# An antibody Fv against a bacterial MoaD/ThiS family protein

The binder covers a patch of short helices and loops on its target, a bacterial MoaD/ThiS family protein. Acidic and basic side chains lie there among leucines, prolines, a tyrosine and exposed stretches of backbone. Every structure and outcome here comes from computer prediction, and none from laboratory measurement.

Target sequence: MGVRFQPVGLLKSYCRDLMDPDGSIPLAGREGDTLEVVCRDLGLPVKMISLFLVNGLPQNRTYCLRAGDLVKCVALIGGG

Starting design: VH: EVQLVQSGAEVKKPGASVKVSCKASGYTFTNTRIHWVRQAPGQGLEWMGRIVPRNGNTNYAQKFQGRVTMTRDTSISTAYMELSRLRSDDTAVYYCARAIFDYWGQGTLVTVSS VL: QSVLTQPPSVSEAPRQRVTISCSGSSSNTEFLPVHWYQQLPGKAPKLLIYYNDDRPAGVSDRFSGSKSGTSASLAISGLQSEDEADYYCAALDIRLGSYVFGGGTKLTVL

Computed backbone of the complex, before any changes:
């Protein structure tokens, strides 16, 4: 069971080509990586993300991913 | 260590096609995008398009629509860019790069002359 | 036809500081992060600054980035002859759906 990222709102424009129809991005081999490293590889600007929800719970950008994690990314209001 | 290694230089005549390869190592090939960028002699960088290796999705710059095809083979971690109906102004160094262009291939010189 | 505008060249004396500008628009640099690349003669470009002001491992702290409005800047302090290169900015453009590069700036260290 791998990691899935779900950028929402404005963040979708960075990742639309990577998304499955449900709006999530499946990733392999990311267990142990931080949220910020994965965001860089996806082209998601971590400084624009106001909130990471990992399995529905808030986490900061240094959280280390675990197998089966679903990560929702919510952008800052306004310019960036 | 992340590496992108490209195929060697090519000399082509106008009207021909060229296919450049880009072999990735040191990371999970299916997790990031691969972009193709070219640079004509003495000129700047020109984005041609990108492919998502996991699903094969492509997006091409409008200038190259109808002439460029980007593919990949995930079993050998290799991306390809094919440019058809070549003309002399397609002479350039062609680069692959991943993600936010944090790693680049060494470049492939394609020369188109009659 | 560069979407992002950079001066064609800049020059400055050794050990001094230079800035390179990158002017864009609301569809790119204003709301989307800017990256900077160094291209030494005959070499592939190399990532220098990403997300406006972050440095990858191995890049000297003499290089810094900033952004205000639609304009981004790369600053290089303590100039060395090894810094002579072409410098490119890049950003995602949401109107085009693609990355766009500046036209490049040639840095000369006098």
């Amino acid at each position: 069971m791998g990691v899935r990222f779900q950028p929402v709102g404005l963040l979708k424009s960075y990742c639309r080509d990577l998304m499955d129809p449900d709006g999530s991005i499946p990733l392999a081999g990311r267990e142990g990586d931080t949220l910020e490293v994965v965001c860089r590889d996806l082209g998601l600007p971590v400084k624009m993300i106001s909130l990471f929800l990992v399995n529905g719970l808030p986490q900061n950008r240094t959280y280390c991913l675990r197998a089966g994690d679903l990560v929702k990314c919510v952008a800052l209001i306004g310019g960036g | 260590e992340v590496q992108l290694v490209q195929s060697g230089a090519e000399v082509k005549k106008p009207g021909a096609s060229v296919k450049v390869s880009c072999k990735a190592s040191g990371y999970t090939f299916t997790n990031t995008r691969i972009h193709w960028v070219r640079q004509a002699p003495g000129q700047g960088l020109e984005w041609m398009g990108r492919i998502v290796p996991r699903n094969g999705n492509t997006n091409y710059a409008q200038k190259f629509q109808g002439r460029v095809t980007m593919t990949r083979d995930t079993s050998i971690s290799t991306a390809y860019m094919e440019l058809s109906r070549l003309r002399s102004d397609d002479t350039a160094v062609y680069y692959c790069a991943r993600a936010i262009f944090d790693y680049w291939g060494q470049g492939t010189l394609v020369t188109v002359s009659s | 036809q560069s979407v992002l505008t950079q001066p064609p060249s800049v020059s400055e004396a050794p050990r001094q500081r230079v800035t390179i500008s990158c002017s864009g628009s609301s569809s790119n640099t204003e709301f989307l992060p800017v990256h900077w690349y160094q291209q030494l003669p005959g070499k592939a470009p190399k990532l220098l600054i990403y997300y406006n002001d972050d440095r990858p491992a191995g890049v000297s702290d003499r290089f810094s980035g900033s952004k205000s409005g639609t304009s981004a800047s790369l600053a290089i302090s303590g100039l060395q002859s090894e810094d002579e290169a072409d410098y490119y900015c890049a950003a995602l453009d949401i109107r085009l759906g693609s990355y766009v590069f500046g036209g490049g700036t040639k840095l000369t260290v006098l």

The prefixes H: and L: mark the binder's heavy and light chains, each numbered sequentially, and unprefixed residues belong to the target. Each round is built on and compared with the working design, the best so far.

## The heavy-chain loops and their light-chain neighbours

What does H:R33V/H:R54F/L:Y50E/L:D53E do to the starting design? Predicted affinity is much lower, and no reliable pose emerges. In the starting design, H:Arg33 of CDR-H1 forms a salt bridge with Asp17 and hydrogen bonds to the backbone of Tyr14 and Leu42, which a valine side chain cannot do. H:Arg54 pairs with Asp20, L:Tyr50 rests against Arg40, and L:Asp53 pairs with Lys47. Any of the changes could contribute.

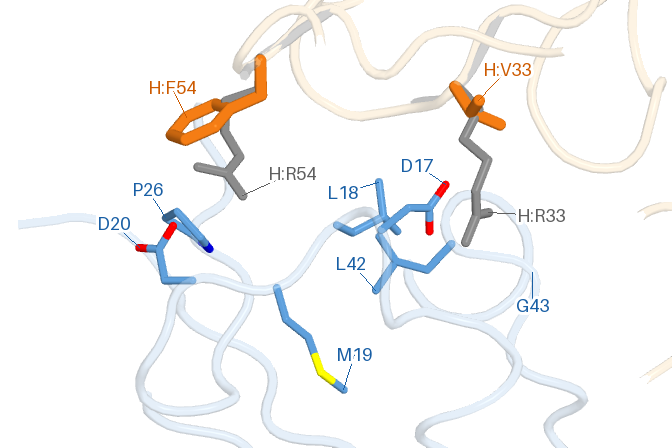
H:R33V/H:R54F laid onto the earlier pose near Asp17, Asp20 and Leu42, with old side chains gray, new ones orange and target residues blue. In every panel, a dashed line is a polar contact in that particular model; a bond that most other predictions lack is treated as absent in the text.

How does H:T28L/H:R54Y/L:F31Y/L:D54N fare? It too has much lower predicted affinity and no dependable pose. H:Thr28 and L:Phe31 only graze the target, but H:Arg54 and L:Asp54 form salt bridges with Asp20 and Lys47. Removing those charges together may matter, though no change is tested alone.

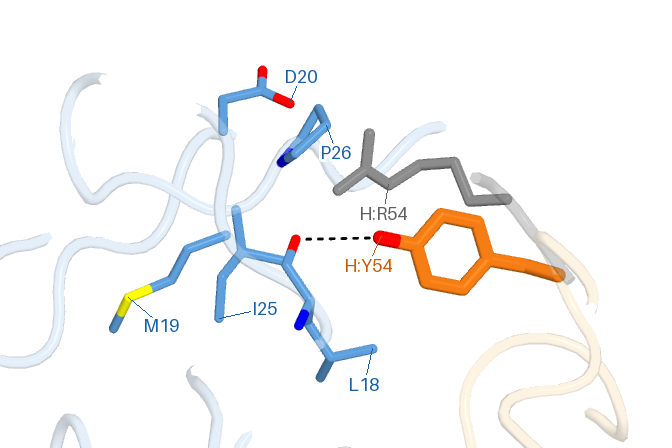
H:R54Y with Leu18, Asp20 and Pro26.

What comes of H:T32V/L:F31H, in the first CDR of each chain? Predicted affinity is higher, and this becomes the working design. Valine swaps threonine's hydroxyl for a methyl and still packs against Asp41. L:His31 brushes Tyr14 and Met48 as the phenylalanine did, while L:Tyr51 loses its packing on Arg40. These contacts do not explain the gain.

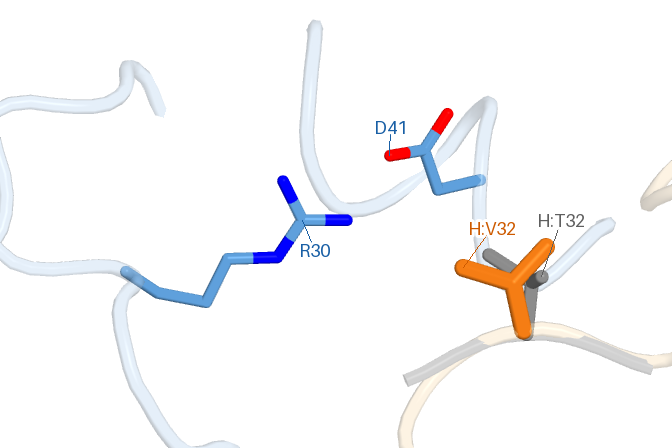
H:T32V with Arg30 and Asp41.

Does H:R54Y/L:L92H make a difference? Predicted affinity is about the same, so the working design stands. In CDR-H2, H:Tyr54 trades the salt bridge to Asp20 for a hydrogen bond and still lies against Pro26. Backbone bonds from this position to Leu18 and from H:Asn31 to Ala28 disappear. Neither residue at L:92 holds a steady contact. Asp20 apparently accepts a neutral partner.

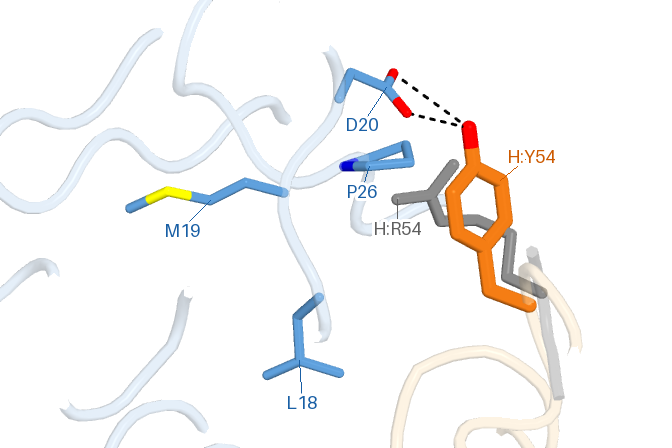
H:R54Y with Leu18, Asp20 and Pro26.

## Across the charged residues of the site

What happens with H:N31K/H:R98I? Predicted affinity is far lower, and the binder cannot be placed reliably. H:Asn31 had packed against Leu27 and bonded to the Ala28 backbone, while H:Arg98 of CDR-H3 had paired with Asp41. Isoleucine cannot balance that charge, and lysine may be too long for the asparagine's role.

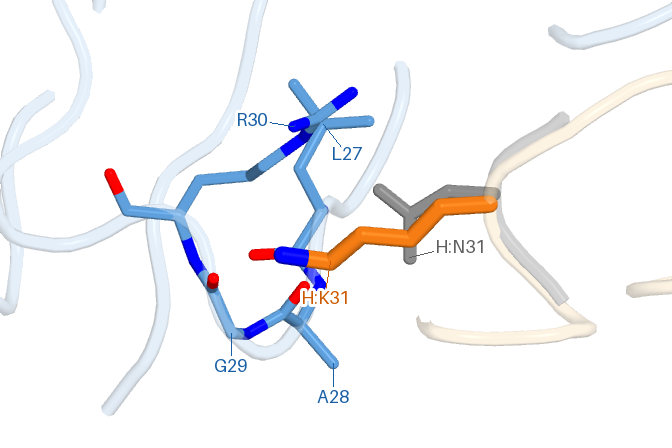
H:N31K laid onto the earlier pose near Leu27, Ala28 and Arg30.

Where does H:R33P/H:R50Y/H:R54S/L:Y50M lead? To much lower predicted affinity, with no credible pose. H:Arg33 and H:Arg50 are the salt-bridge partners of Asp17, so removing them plausibly leaves that carboxylate uncompensated. Proline also constrains the loop, and the partners of Asp20 and Arg40 are replaced too.

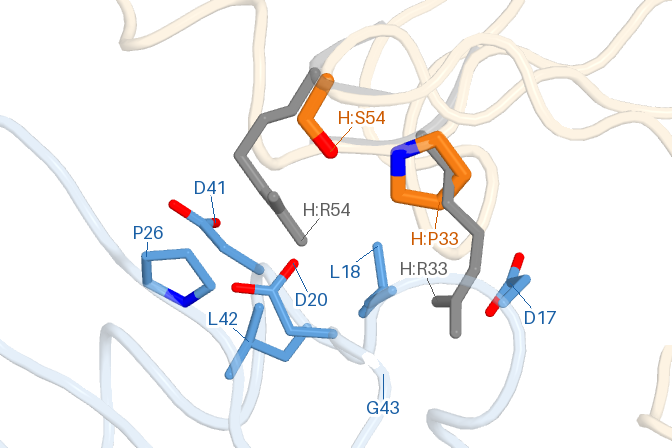
H:R33P/H:R54S laid onto the earlier pose near Asp17, Asp20 and Leu42.

What about L:D54E/L:L92F? Predicted affinity is again far lower, and the pose is uncertain. Glutamate retains the charge with which L:Asp54 pairs with Lys47, and L:Leu92 in CDR-L3 has no steady contact to lose. Phenylalanine might crowd neighbouring loops, but the contacts offer no explanation.

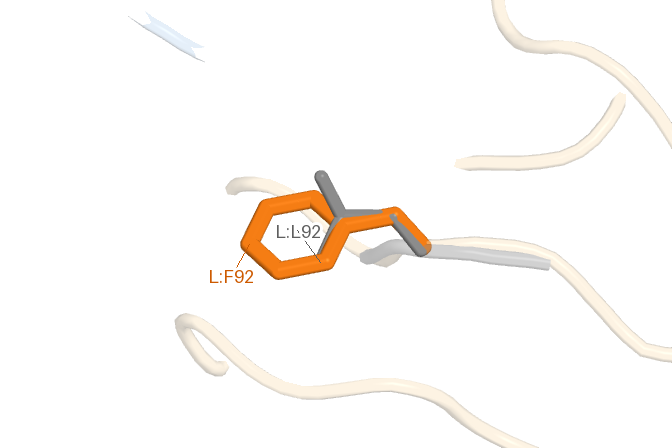
L:L92F laid onto the earlier pose, with no target residue close enough to draw.

## Around Tyr14, Asp17 and Pro45

How does the design respond to H:T30L/L:P33L? Predicted affinity is much lower. The binder shifts on the target: L:Pro33 in CDR-L1 had packed against Tyr14 and Pro45, whereas the leucine lands on Asp41. L:Leu32 leaves Tyr14, and H:Asn57 loses its bond to the Asp17 backbone. Position H:30 has no steady contact either way. The displacement probably matters more than the chemistry of leucine itself.

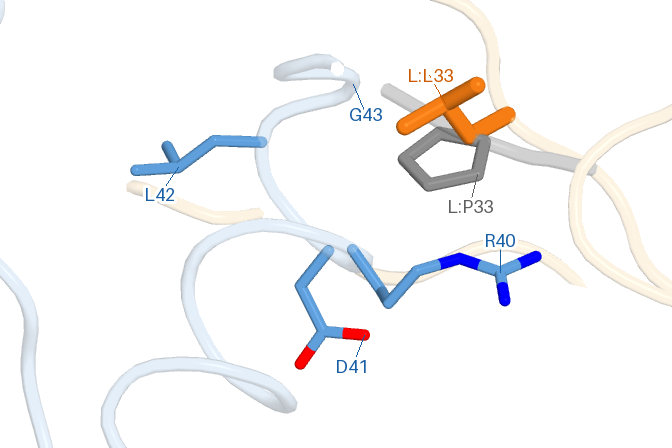
L:P33L near Arg40, Asp41 and Leu42, with the old binder laid onto the new pose.

What is the effect of H:R50F/H:N57R, both in CDR-H2? This variant has lower predicted affinity. H:Phe50 touches Asp17 but cannot form the arginine's salt bridge. H:Arg57 packs on Asp17 and bonds to the backbone there and at Met19, and H:Thr28 gains a bond to the Ala28 backbone. These additions seem not to repay the lost charge pair.

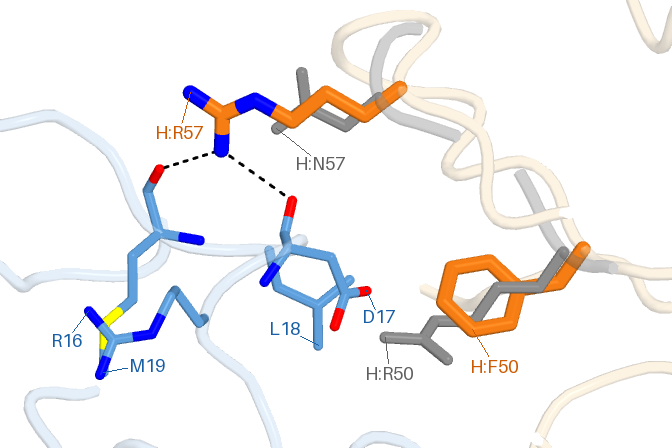
H:N57R/H:R50F with Asp17, Leu18 and Met19.

How does H:N31H/H:R54Q/L:Y50G/L:Y51R turn out? Predicted affinity is far lower, with no trustworthy pose. L:Tyr51 had packed on Pro45 and bonded to the Leu44 backbone, and an arginine there could be repelled by Lys47. Glycine removes the ring that lay against Arg40. The heavy-chain partners of Ala28 and Asp20 change as well, so the cause remains open.

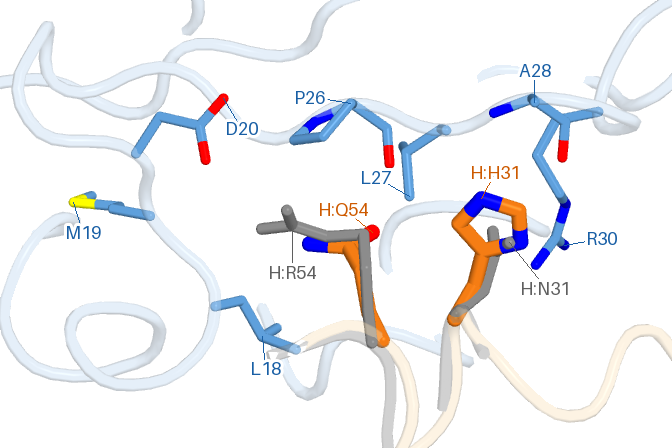
H:N31H/H:R54Q with Asp20, Pro26, Leu27 and Ala28.

What does H:R54Y/L:T29S/L:D54E/L:I94T bring? Higher predicted affinity, and all four changes are carried forward. H:Tyr54 bonds to Asp20 and the Leu18 backbone while packing on Leu18 and Pro26. The longer L:Glu54 keeps the salt bridge with Lys47 and also packs against it. L:Thr94 reaches Tyr14 as L:Leu32 leaves it, and L:Ser29 has no steady contact. Elsewhere, H:Asn31 meets Arg30 and L:Tyr51 packs on Leu44. No single change can be credited, but L:D54E now looks unlikely to be the sole cause of the seventh round's result.

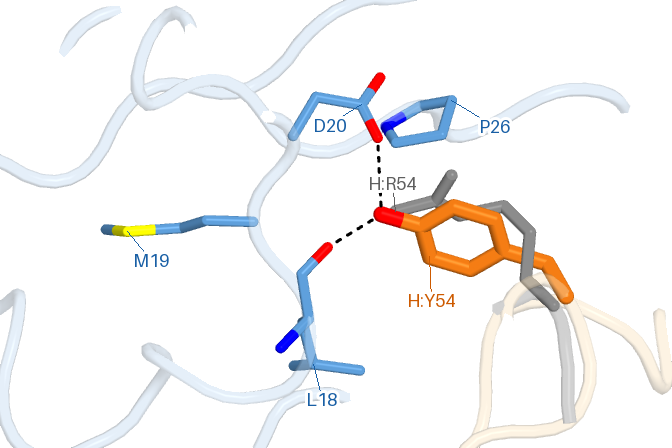
H:R54Y with Leu18, Asp20 and Pro26.

What does H:T30L/L:P33L do on this background? This time predicted affinity is higher, and the pair joins the working design. L:Pro33 had been touching only Pro45, whereas the leucine spans Tyr14 and Pro45, a suitably nonpolar pair. L:Tyr51 adds a hydrogen bond to the Gly43 backbone and one from its own backbone to Lys47. H:Leu30 has no steady contact. The same changes displaced the binder in the eighth round, so their value appears to depend on the surrounding residues.

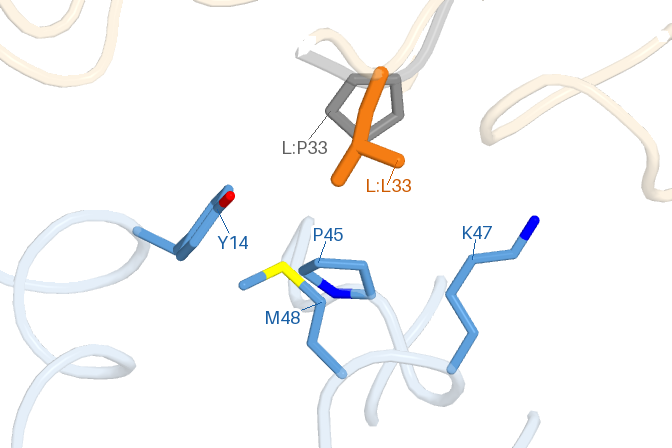
L:P33L with Tyr14, Pro45, Lys47 and Met48.

## Along Arg40, Asp41 and Lys47

What follows from H:A99N/L:D53Q? Predicted affinity is lower. In CDR-H3, H:Asn99 keeps the alanine's packing on Asp41 and bonds to the Arg40 backbone, but H:Ile100 loses contact with Arg40. In CDR-L2, neutral L:Gln53 only skims Lys47, and the L:Tyr51 backbone lets go of it. L:Glu54 takes up a salt bridge with that lysine, apparently without offsetting the losses.

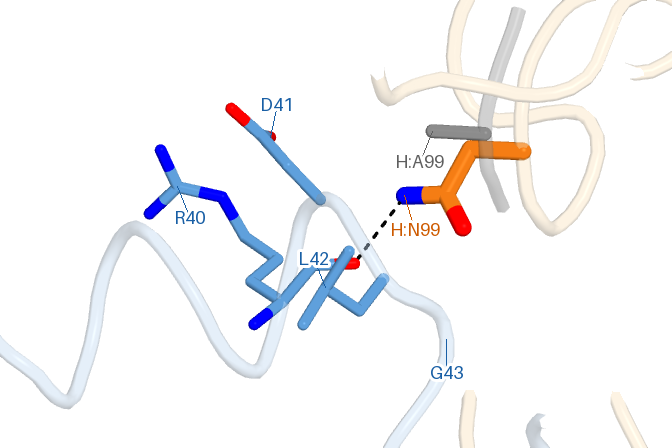
H:A99N with Arg40, Asp41 and Gly43.

What is the result of H:R50N/H:R98T/L:Y50G/L:T94V? Predicted affinity is much lower, and no convincing pose is found. The arginines had paired with Asp17 and Asp41, and their short, neutral replacements cannot. L:Tyr50 had covered Arg40, and L:Thr94 had touched Tyr14. Valine resembles threonine in shape, so the lost charges and ring are likelier causes.

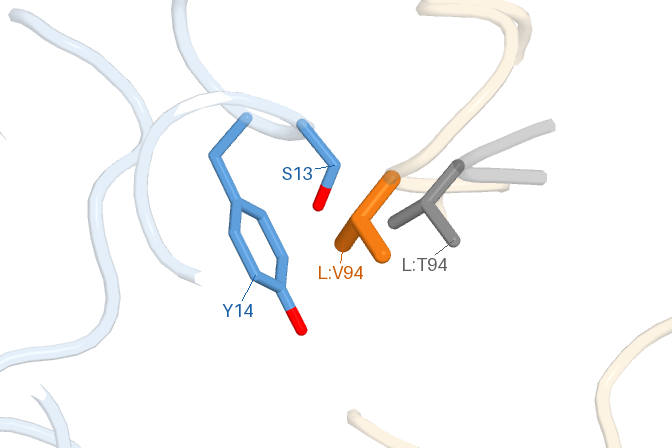
L:T94V laid onto the earlier pose near Ser13 and Tyr14.

How does L:L33Y/L:Y50W compare? Predicted affinity is essentially unchanged, and the working design stays. L:Trp50, a framework position, packs on Arg40 as tyrosine did, and either ring suits arginine's flat, charged end. L:Tyr33 keeps Pro45 but loses Tyr14. L:Glu54 gains a salt bridge with Arg40, while H:Ile100 leaves Arg40 and L:Tyr51 loses its bond to Gly43. Gains and losses may cancel.

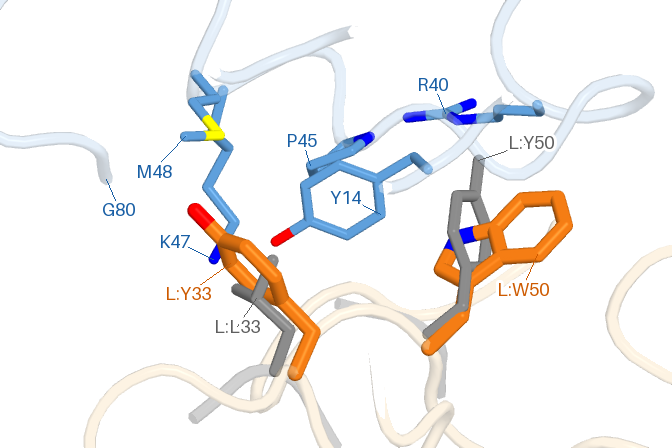
L:L33Y/L:Y50W with Tyr14, Arg40 and Pro45.

What happens with H:Y54K/H:D102R? The variant's predicted affinity is far lower. H:Lys54 forms a salt bridge with Asp20 but gives up the tyrosine's packing on Pro26 and its bond to the Leu18 backbone. H:Asp102 had sat near the like-charged Asp41, yet arginine there meets another like charge, Arg40. H:Asn57 releases the Asp17 backbone, H:Asn31 switches its bond from Arg30 to the Ala28 backbone, and L:Glu54 pairs with Arg61. New charge pairs seem insufficient when the surrounding fit loosens.

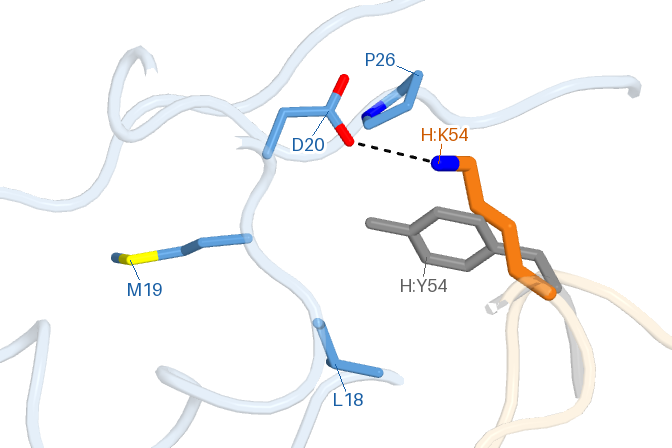
H:Y54K with Leu18, Asp20 and Pro26.

What does L:Y51G/L:D53I do in CDR-L2? It leaves predicted affinity much lower. L:Tyr51 had packed along Leu44, Pro45 and Lys47, with hydrogen bonds to Lys47 and the backbone of Gly43 and Leu44. Glycine merely grazes Pro45. L:Ile53 touches Lys47 but cannot pair with its charge. Both losses probably contribute.

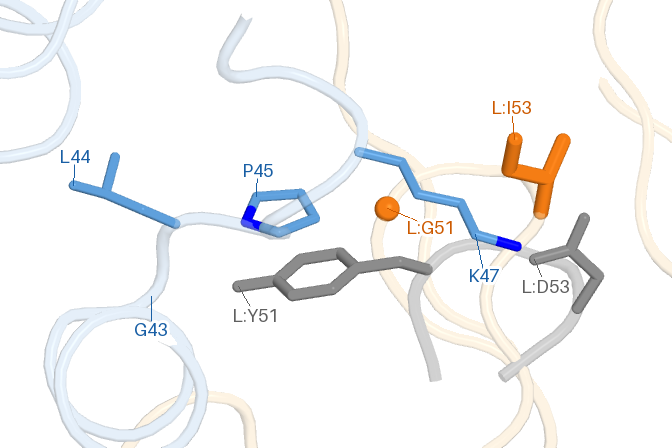
L:Y51G/L:D53I with Gly43, Leu44, Pro45 and Lys47.

## The whole interface

The best design comes from the twelfth round and carries H:T30L/H:T32V/H:R54Y/L:T29S/L:F31H/L:P33L/L:D54E/L:I94T. Its predicted affinity is much higher than the starting design's, and its interface is modelled with confidence.

Final design: VH: EVQLVQSGAEVKKPGASVKVSCKASGYTFLNVRIHWVRQAPGQGLEWMGRIVPYNGNTNYAQKFQGRVTMTRDTSISTAYMELSRLRSDDTAVYYCARAIFDYWGQGTLVTVSS VL: QSVLTQPPSVSEAPRQRVTISCSGSSSNSEHLLVHWYQQLPGKAPKLLIYYNDERPAGVSDRFSGSKSGTSASLAISGLQSEDEADYYCAALDTRLGSYVFGGGTKLTVL

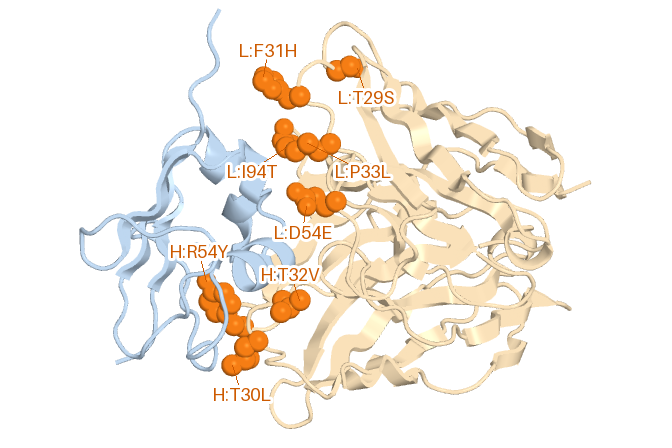
The final complex, with the target pale blue, the binder pale orange and side chains that differ from the start as orange spheres.

Because changes always came in groups, what this target wants at each position is an inference. The predictions favor arginines at H:33 and H:50 for Asp17, arginine at H:98 for Asp41, and aspartate at L:53 for Lys47. Every variant replacing one of these has lower predicted affinity.

They also favor side chains that combine packing with hydrogen bonding: tyrosine at L:51 along Gly43 to Lys47, tyrosine or arginine at H:54 between Asp20 and Pro26, and asparagine at H:31 beside Leu27. Asparagines at H:55 and H:57 hold the Asp17 backbone. An aromatic ring at L:50 suits Arg40, and compact side chains at H:32 and H:99 suit Asp41. Leucine at L:33 fits Tyr14 and Pro45, but is favored only once the eleventh round's changes are present.

The predictions argue against neutralizing the partners of Asp17, Asp41 and Lys47, stripping the rings from L:50 and L:51, or adding positive charge near Arg40 at the expense of existing packing.